Side-chain edits at a nanobody interface with the bacterial ribonuclease VapC

The starting design was a nanobody that set its three CDR loops against a largely helical face of VapC.

Target: MKRFLVDTNIPSELTRERPDLRIADFLNRTPQGNILLSVMTIGEICKGIDTLPVSRKRTELQQWLDGDVRHWFAGRILPITEEVAERWGRLAADAKLSGRPLALVDGLIAATALEHDLVLVTRNTRDFANLGVDLLNPWEL

Starting design: QLQLVESGGGLVQAGGSMRLSCAASRNIFAMYVGWHRQAPGKQRELVAKIGGVTIDYADSVKGRFTISRDNTKNTVYLQMNSLKVEDTAVYYCAASYSRNGDDYWGQGTQVTVSS

Predicted starting complex, target first:
């Protein structure tokens, strides 16, 4: 049974007025216990909210993150452990030696997926190419 | 495709109670699910909505109606107490991943409150 690490693209899609039906279909068909987040994804959402101008929308997004998102994913937000960090170090070294840039957050997300044998769900599959992680782009289904 | 089916409506005396159910055909994880109602000649109005921790009620039903959900059964309930003739309407279940959206709709169930 496949378990999925969803990156920021998925929660961000849910903040839209009309989320893409392919994302809705992925979520409707996938048991909730098989959908996980990285702590880095929580950080990215927080960064996105904090860069918005002060507004009712920003306040609503903060309430959404603090309440609904944390409730929905309680117990399924994966930390950066020593094992994940070590795996990240190996990925980063390989990328440096191969001359391919690897963004820190992307590398940590990929390392999390590899360490826990998860399929990484993302719109940006090119950013994770050649890292040995199984990828799924629900926008291309 | 996600489908919503309402049940539990019918005829009830004023002051009575009734529970509506909205059964979803697939999991409703991370969805906001709500009840709307439309009385004859009136616009459809939101009655109650539930997300993760978010619960919203129309002012006209606060203290009398309670929304709840059971994700293991993919079902949302509306417990209606102290019913008034003014609560007579067709009640619709609606769901969306957006707090303010209503992308999936049920067929509706009639609630009639007699004096």
């Amino acid at each position: 049974m496949k378990r999925f690490l969803v990156d920021t693209n998925i929660p961000s899609e849910l903040t839209r007025e009309r989320p893409d039906l392919r994302i809705a279909d992925f979520l409707n068909r996938t048991p909730q216990g098989n959908i996980l987040l990285s702590v880095m994804t929580i950080g990215e959402i927080c960064k996105g909210i904090d860069t918005l101008p002060v507004s009712r929308k920003r306040t609503e997004l903060q309430q959404w993150l603090d309440g609904d998102v944390r409730h929905w994913f309680a117990g399924r937000i994966l930390p950066i452990t020593e094992e994940v960090a070590e795996r990240w170090g190996r990925l980063a070294a390989d990328a440096k030696l191969s001359g391919r840039p690897l963004a820190l957050v992307d590398g940590l997300i990929a390392a999390t997926a590899l360490e826990h044998d998860l399929v990484l769900v993302t719109r940006n599959t090119r950013d994770f190419a050649n890292l040995g992680v199984d990828l799924l782009n629900p926008w291309e289904l | 495709q996600l489908q919503l089916v309402e049940s539990g409506g019918g005829l009830v005396q004023a002051g009575g109670s009734m529970r509506l159910s909205c059964a979803a055909s697939r999991n409703i994880f991370a969805m906001y699910v709500g009840w709307h109602r439309q009385a004859p000649g009136k616009q459809r109005e939101l009655v109650a909505k539930i997300g993760g921790v978010t619960i919203d009620y129309a002012d006209s039903v606060k203290g009398r109606f309670t929304i709840s959900r059971d994700n293991t059964k993919n079902t949302v309930y509306l417990q209606m107490n102290s019913l008034k003739v003014e609560d007579t309407a067709v009640y619709y279940c609606a769901a969306s991943y957006s707090r303010n959206g209503d992308d999936y709709w049920g067929q509706g169930t009639q609630v009639t409150v007699s004096s």

All structures and binding effects described here were computed rather than measured. Numbering ran sequentially along each chain, without an antibody scheme, and residues belong to the binder unless marked as the target's.

In CDR1, R26 formed a salt bridge with target D25, N27 hydrogen-bonded to the backbone around target N28, and F29, A30 and Y32 gathered around target W72. Y32 also joined G52, V53 and T54 of CDR2 in hydrogen bonding to target D68. In CDR3, Y97 lay against target L14, A24 and L27, while D103 paired with target R18. This design was the first template, the running best from which each variant was made.

1. Y32->K/G52->F/T54->Y was far less likely to bind, by the model. All three original residues had hydrogen-bonded to target D68, G52 through its backbone. The variant could not be placed reliably, so the cause remained uncertain, but offering this carboxylate a lysine did not make up for the changes around it.

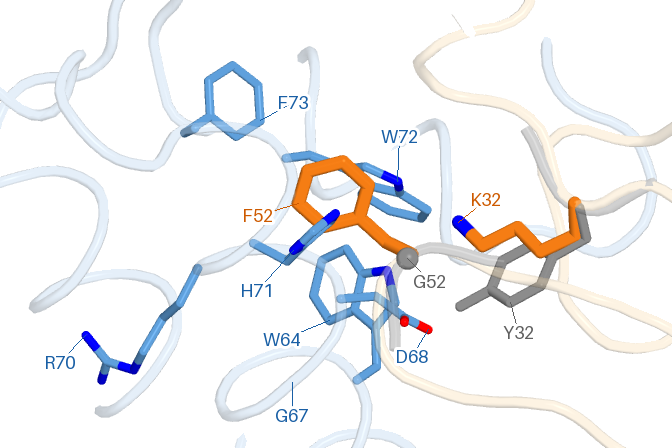
G52->F and Y32->K laid onto the template's pose near target D68, H71 and W72, with old side chains gray, new ones orange and target residues blue. In every panel, a dashed line is a polar contact in that particular model; the text goes by what most predictions agree on, which may be fewer bonds.

2. A30->F/S98->N/R99->L made binding more likely in the model and became the template. Where A30 had reached only target W72, F30 packed against target Q32, I35, W72 and F73, taking over the I35 contact from binder F29. N98 only grazed the target and L99 had no stable partner, which suggested, without isolating it, a benefit from filling this largely hydrophobic patch.

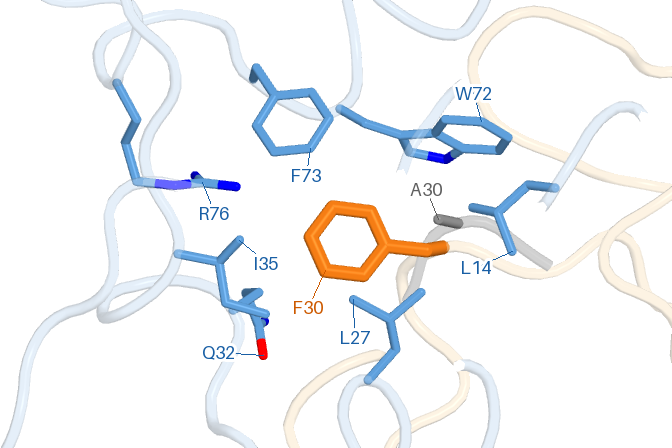
A30->F among target Q32, I35, W72 and F73.

3. The model judged N27->T/F29->L/V53->D much less likely to bind. In the template, N27 had bonded to the backbone of target T30, F29 had rested on target Q32 and W72, and V53 on target G67 and H71. No dependable pose emerged, although an aspartate so near target D68 may have been repelled.

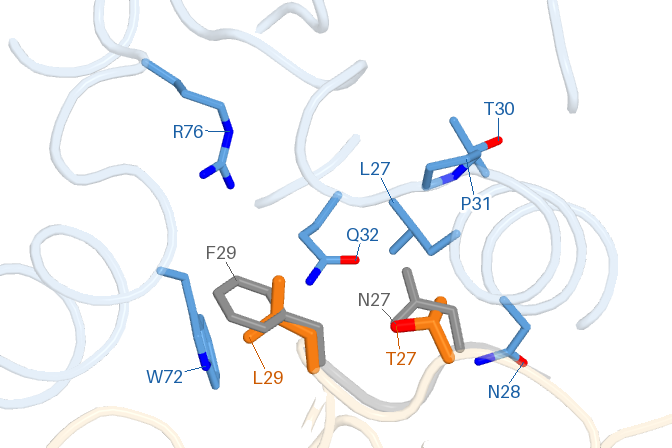
N27->T and F29->L laid onto the template's pose beside target N28, T30, Q32 and W72.

4. With F29->D/Y32->H, predicted binding became far less likely. Both CDR1 rings had packed against target W72, and Y32 had also bonded to target D68. The new contacts were unresolved, but a carboxylate and a smaller, polar ring were plausibly poor cover for a tryptophan.

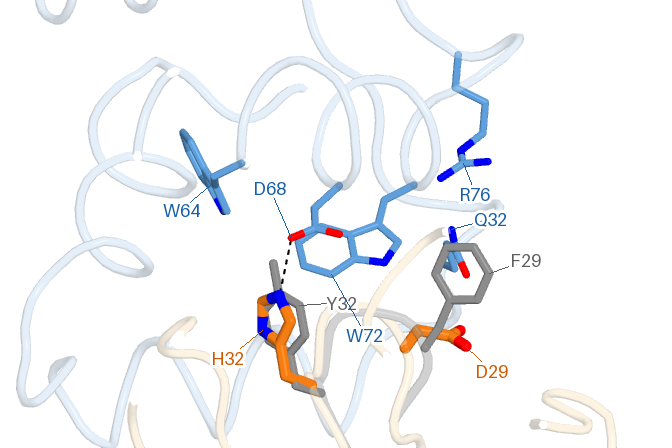
Y32->H and F29->D near target Q32, D68 and W72.

5. R26->W/F29->I/V53->H sharply lowered the modelled likelihood of binding. It removed the charge that had paired with target D25, a ring beside target W72 and the compact side chain against target G67 and H71. Without a trustworthy pose, these losses could not be weighed separately.

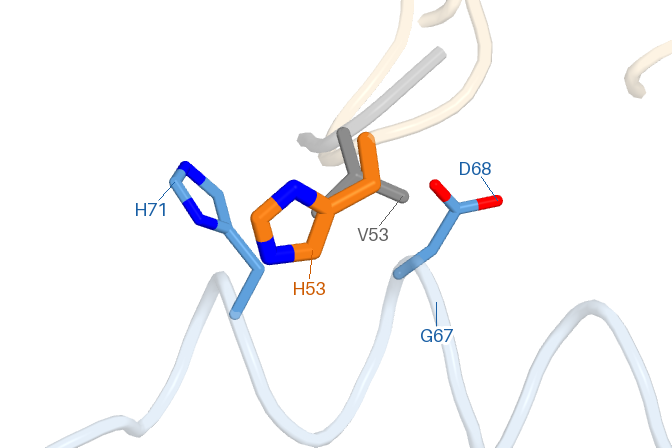
V53->H beside target G67, D68 and H71.

6. The CDR3 pair N100->R/D103->Q was more likely to bind, by the model, and was carried forward. Neither old residue had a persistent contact in the template, where the initial D103 salt bridge was already absent. Q103 settled against target P19, and N98 gained a hydrogen bond to the backbone of target L14. R100 found no steady partner, though a more positive loop may have suited nearby acids such as target E60.

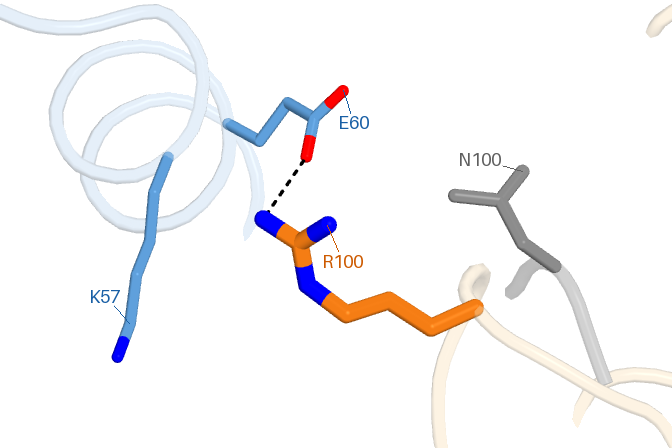
N100->R near target K57 and E60.

7. N27->S/R100->M left the nanobody less likely to bind in the prediction. S27 kept the contacts with target N28 but lost the bond to the backbone of target T30, probably because serine was too short. M100 gave up the positive charge and packed against target T15 and K57, without a net benefit for the pair.

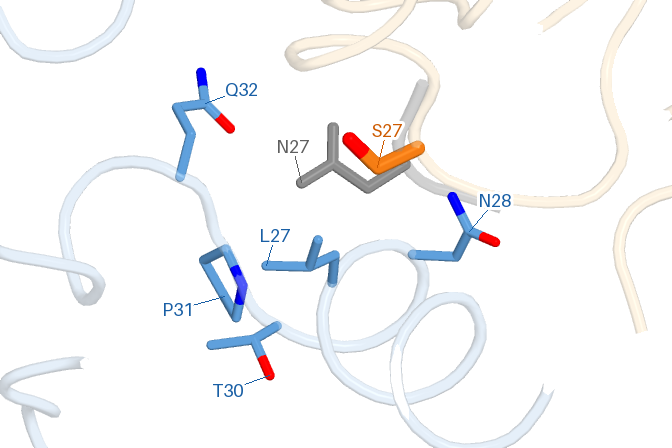
N27->S beside target N28, T30 and Q32.

8. For F30->A/G52->F, the computed chance of binding fell steeply. The edits withdrew the ring from target I35, W72 and F73 and added one where the CDR2 backbone had met target D68. Lost packing and crowding were both plausible, but no reliable pose was available to distinguish them.

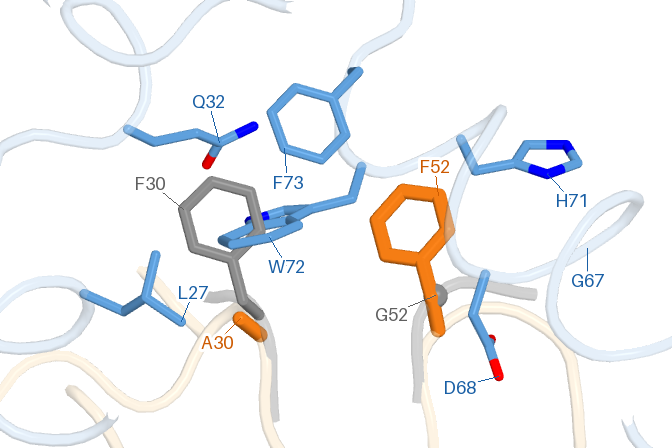
F30->A and G52->F with target Q32, D68, W72 and F73.

9. N27->S/T54->R was, by the model, much less likely to bind. S27 only brushed target N28 and Q32. R54 lay against target D68 without the hydrogen bonds of T54, and the V53 backbone lost its bond there too. An opposite charge thus seemed a poor substitute for well-placed hydrogen bonds.

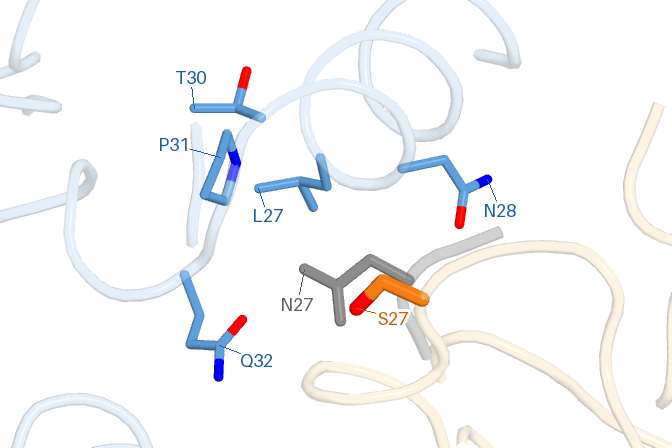
N27->S near target L27, N28, T30 and Q32.

10. Binding was predicted to be far less likely after R26->N/V53->L/R100->E. R26 had leaned on target N28 and R29, and V53 on target G67, D68 and H71, while R100 had no fixed partner. The variant's placement was uncertain; leucine may have fitted poorly, or glutamate may have been repelled by target E60.

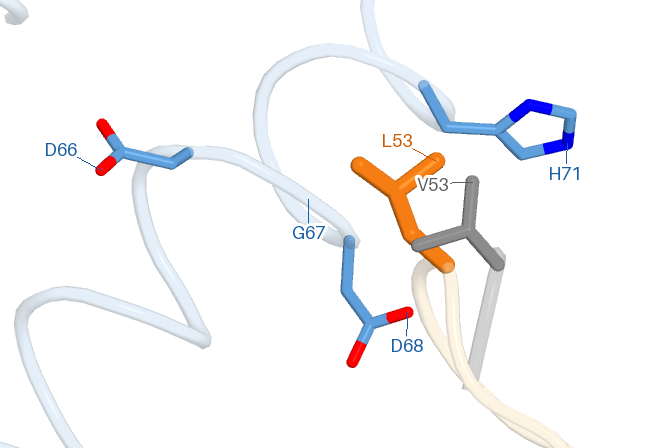
V53->L laid onto the template's pose beside target G67, D68 and H71.

11. T54->S/Q103->D came out less likely to bind in the model. Serine preserved the hydrogen bonds to target D68, although V53 stopped packing there. D103 lost the contact with target P19 and merely skimmed target E17, a like charge, while N98 released the backbone of target L14. The contacts pointed more toward position 103, though neither edit was tested alone.

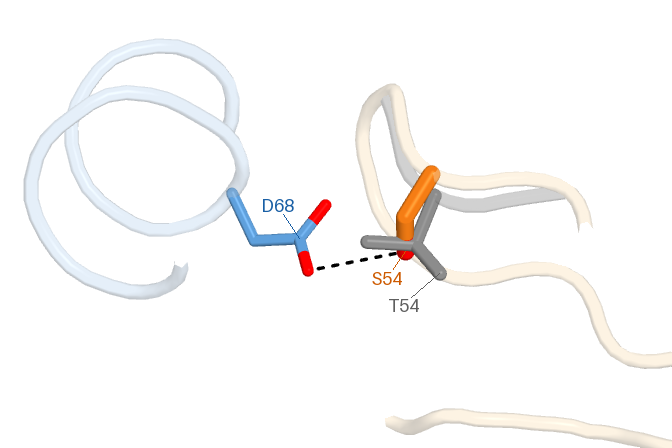
T54->S beside target D68.

12. G51->Y/R100->M made modelled binding much less likely. G51 had scarcely touched target D68 and W72, and R100 had no lasting contact, so lost contacts did not explain the result, and the variant had no clear pose. Since M100 had accompanied a milder decline in variant 7, a lack of room for tyrosine was a reasonable inference.

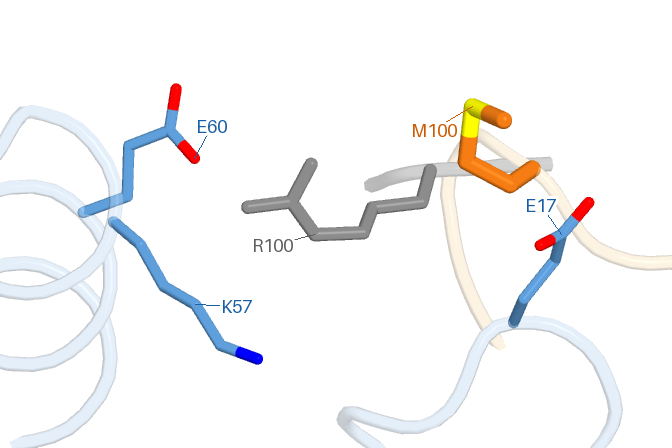
R100->M near target E17, K57 and E60.

13. The model rated R26->W/Y97->K far less likely to bind. R26 had contacted target N28 and R29, while Y97 had covered target L14, A24 and L27 and hydrogen-bonded to target A24 and N28. No convincing pose was found, but lysine was probably ill suited to that nonpolar surface.

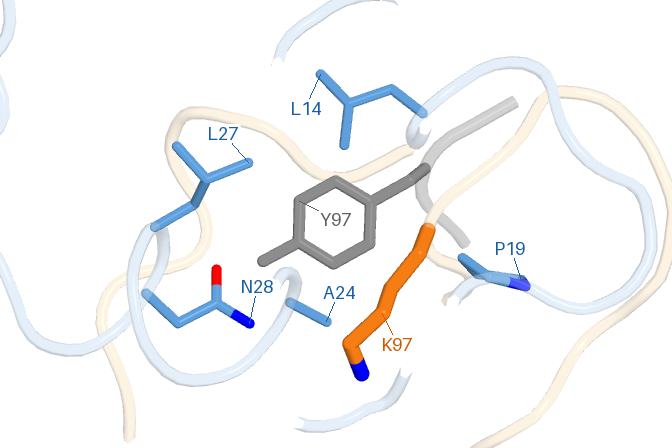
Y97->K among target L14, A24, L27 and N28.

14. M31->A/D56->Y raised the predicted likelihood of binding and became the template. M31 had only grazed target N28 and W72, and A31, D56 and Y56 all lacked stable contacts, so the effect was presumably indirect. Elsewhere, F30 reached target L27 and N98 bonded to the backbone of target E13, while Y97 shifted its packing from target L14 to target N28.

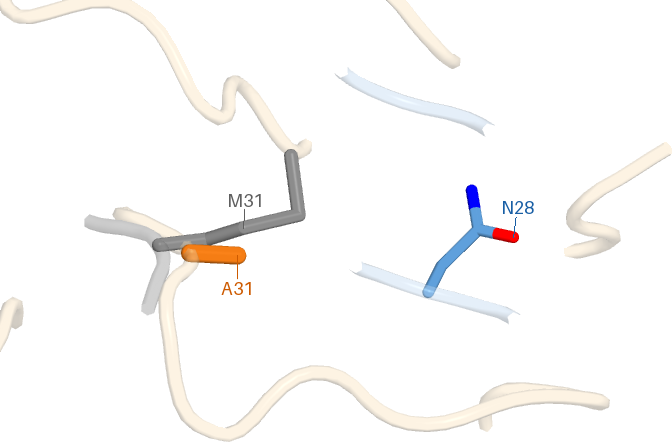
M31->A near target N28.

15. R26->Y/T54->H was computed to be much less likely to bind. Y26 kept the packing on target N28 and R29 and replaced a like-charge approach to the latter with a hydrogen bond. H54, however, lost the bonds to target D68, and N98 lost those to target E13 and L14, which probably outweighed any relief at position 26.

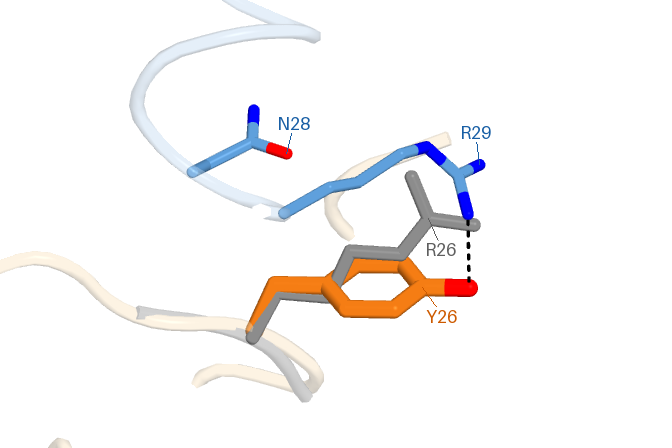
R26->Y beside target N28 and R29.

16. With V53->T/L99->S, the nanobody was less likely to bind, by the model. T53 added a hydrogen bond to target D68, but the G52 and T54 backbones lost theirs, as if the hydroxyl competed with them. In this template L99 had packed against target E60 and W64 and bonded backbone to backbone with target L14, which S99 hardly reached.

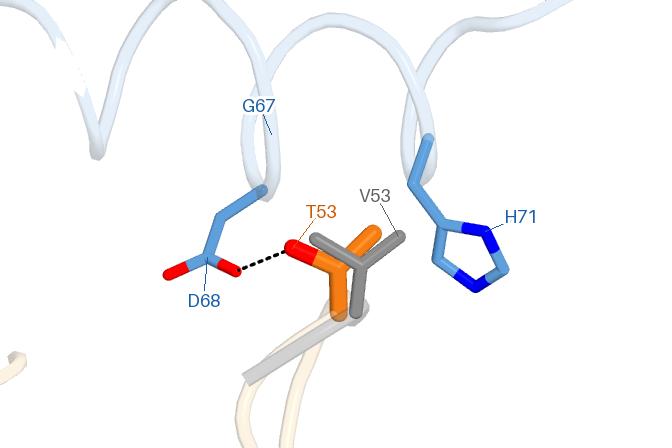
V53->T beside target G67, D68 and H71.

17. R26->W/G52->Y greatly reduced the modelled chance of binding. Y52 kept its backbone bond to target D68 and added packing on target H71 and W72, while W26 held target N28 but left target R29. N27 lost its bonds to the backbone of target N28 and T30, suggesting that the added bulk was accommodated at the expense of CDR1.

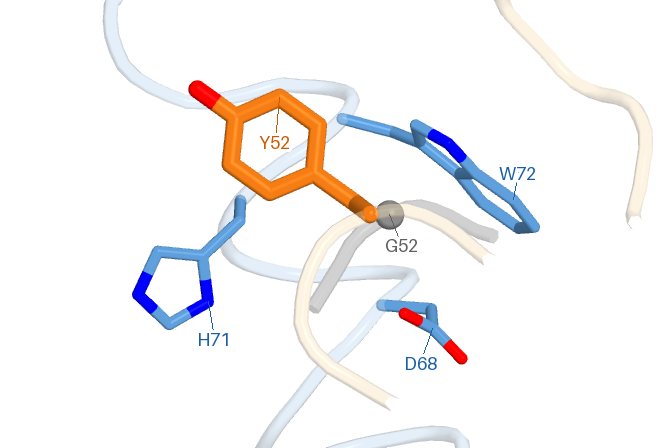
G52->Y beside target D68, H71 and W72.

18. F30->A/N98->S/L99->R, which reversed variant 2, was far less likely to bind in the model. A30 retained only target W72. S98 kept the bond to the backbone of target R16 but lost those to target E13 and L14. R99 still touched target W64 but bonded to the backbone of target E60 instead of L14. The earlier edits thus appeared to matter as a group, in CDR3 as well as CDR1.

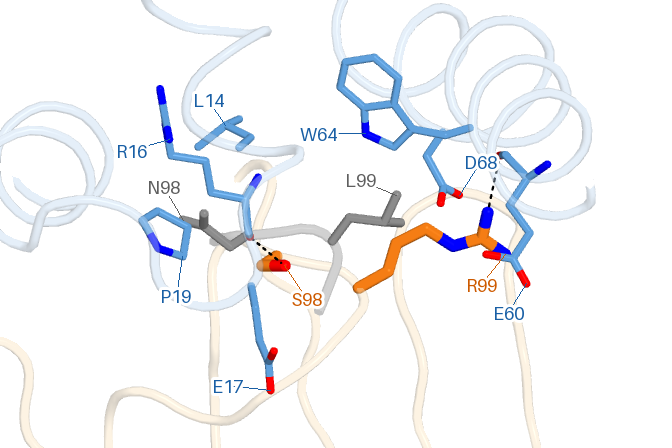
N98->S and L99->R among target L14, R16, P19, E60 and W64.

The best design overall was variant 14, which carried A30->F/M31->A/D56->Y/S98->N/R99->L/N100->R/D103->Q. By the model, it was far more likely to bind than the starting design, and its interface was predicted with confidence.

Final design: QLQLVESGGGLVQAGGSMRLSCAASRNIFFAYVGWHRQAPGKQRELVAKIGGVTIYYADSVKGRFTISRDNTKNTVYLQMNSLKVEDTAVYYCAASYNLRGDQYWGQGTQVTVSS

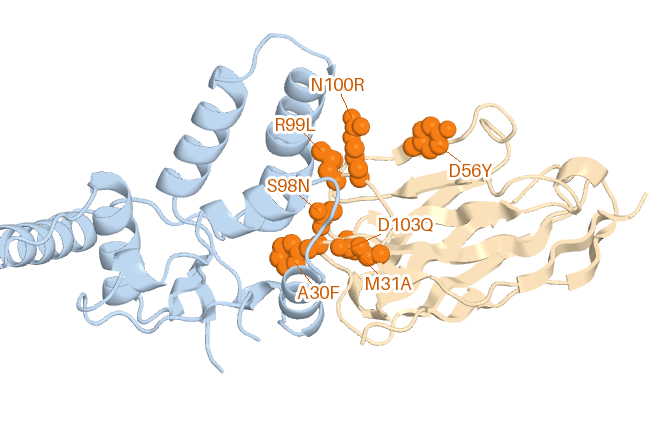
The whole final complex, with the target pale blue, the binder pale orange and side chains that differ from the start as orange spheres.

The predictions favored aromatic side chains at binder positions 29, 30 and 32 around target W72, with N27 reaching the target backbone and R26 resting on target N28. At target D68 they favored a compact CDR2, with glycines at 51 and 52, a nonpolar V53 and the hydroxyl of T54, joined by that of Y32. In CDR3 they favored Y97 on target A24 and L27, an amide at 98 for the backbone of target E13, L14 and R16, leucine at 99 against target W64, and a neutral Q103 on target P19. R100 completed this loop with a salt bridge to target E60.

Because edits always came in groups, the preferences at single positions remained inferences. On that basis, the changes to avoid were bulk at positions 51 to 54, loss of the interface rings, shorter side chains at 27, 98 or 99, and acids at 29, 53, 100 or 103.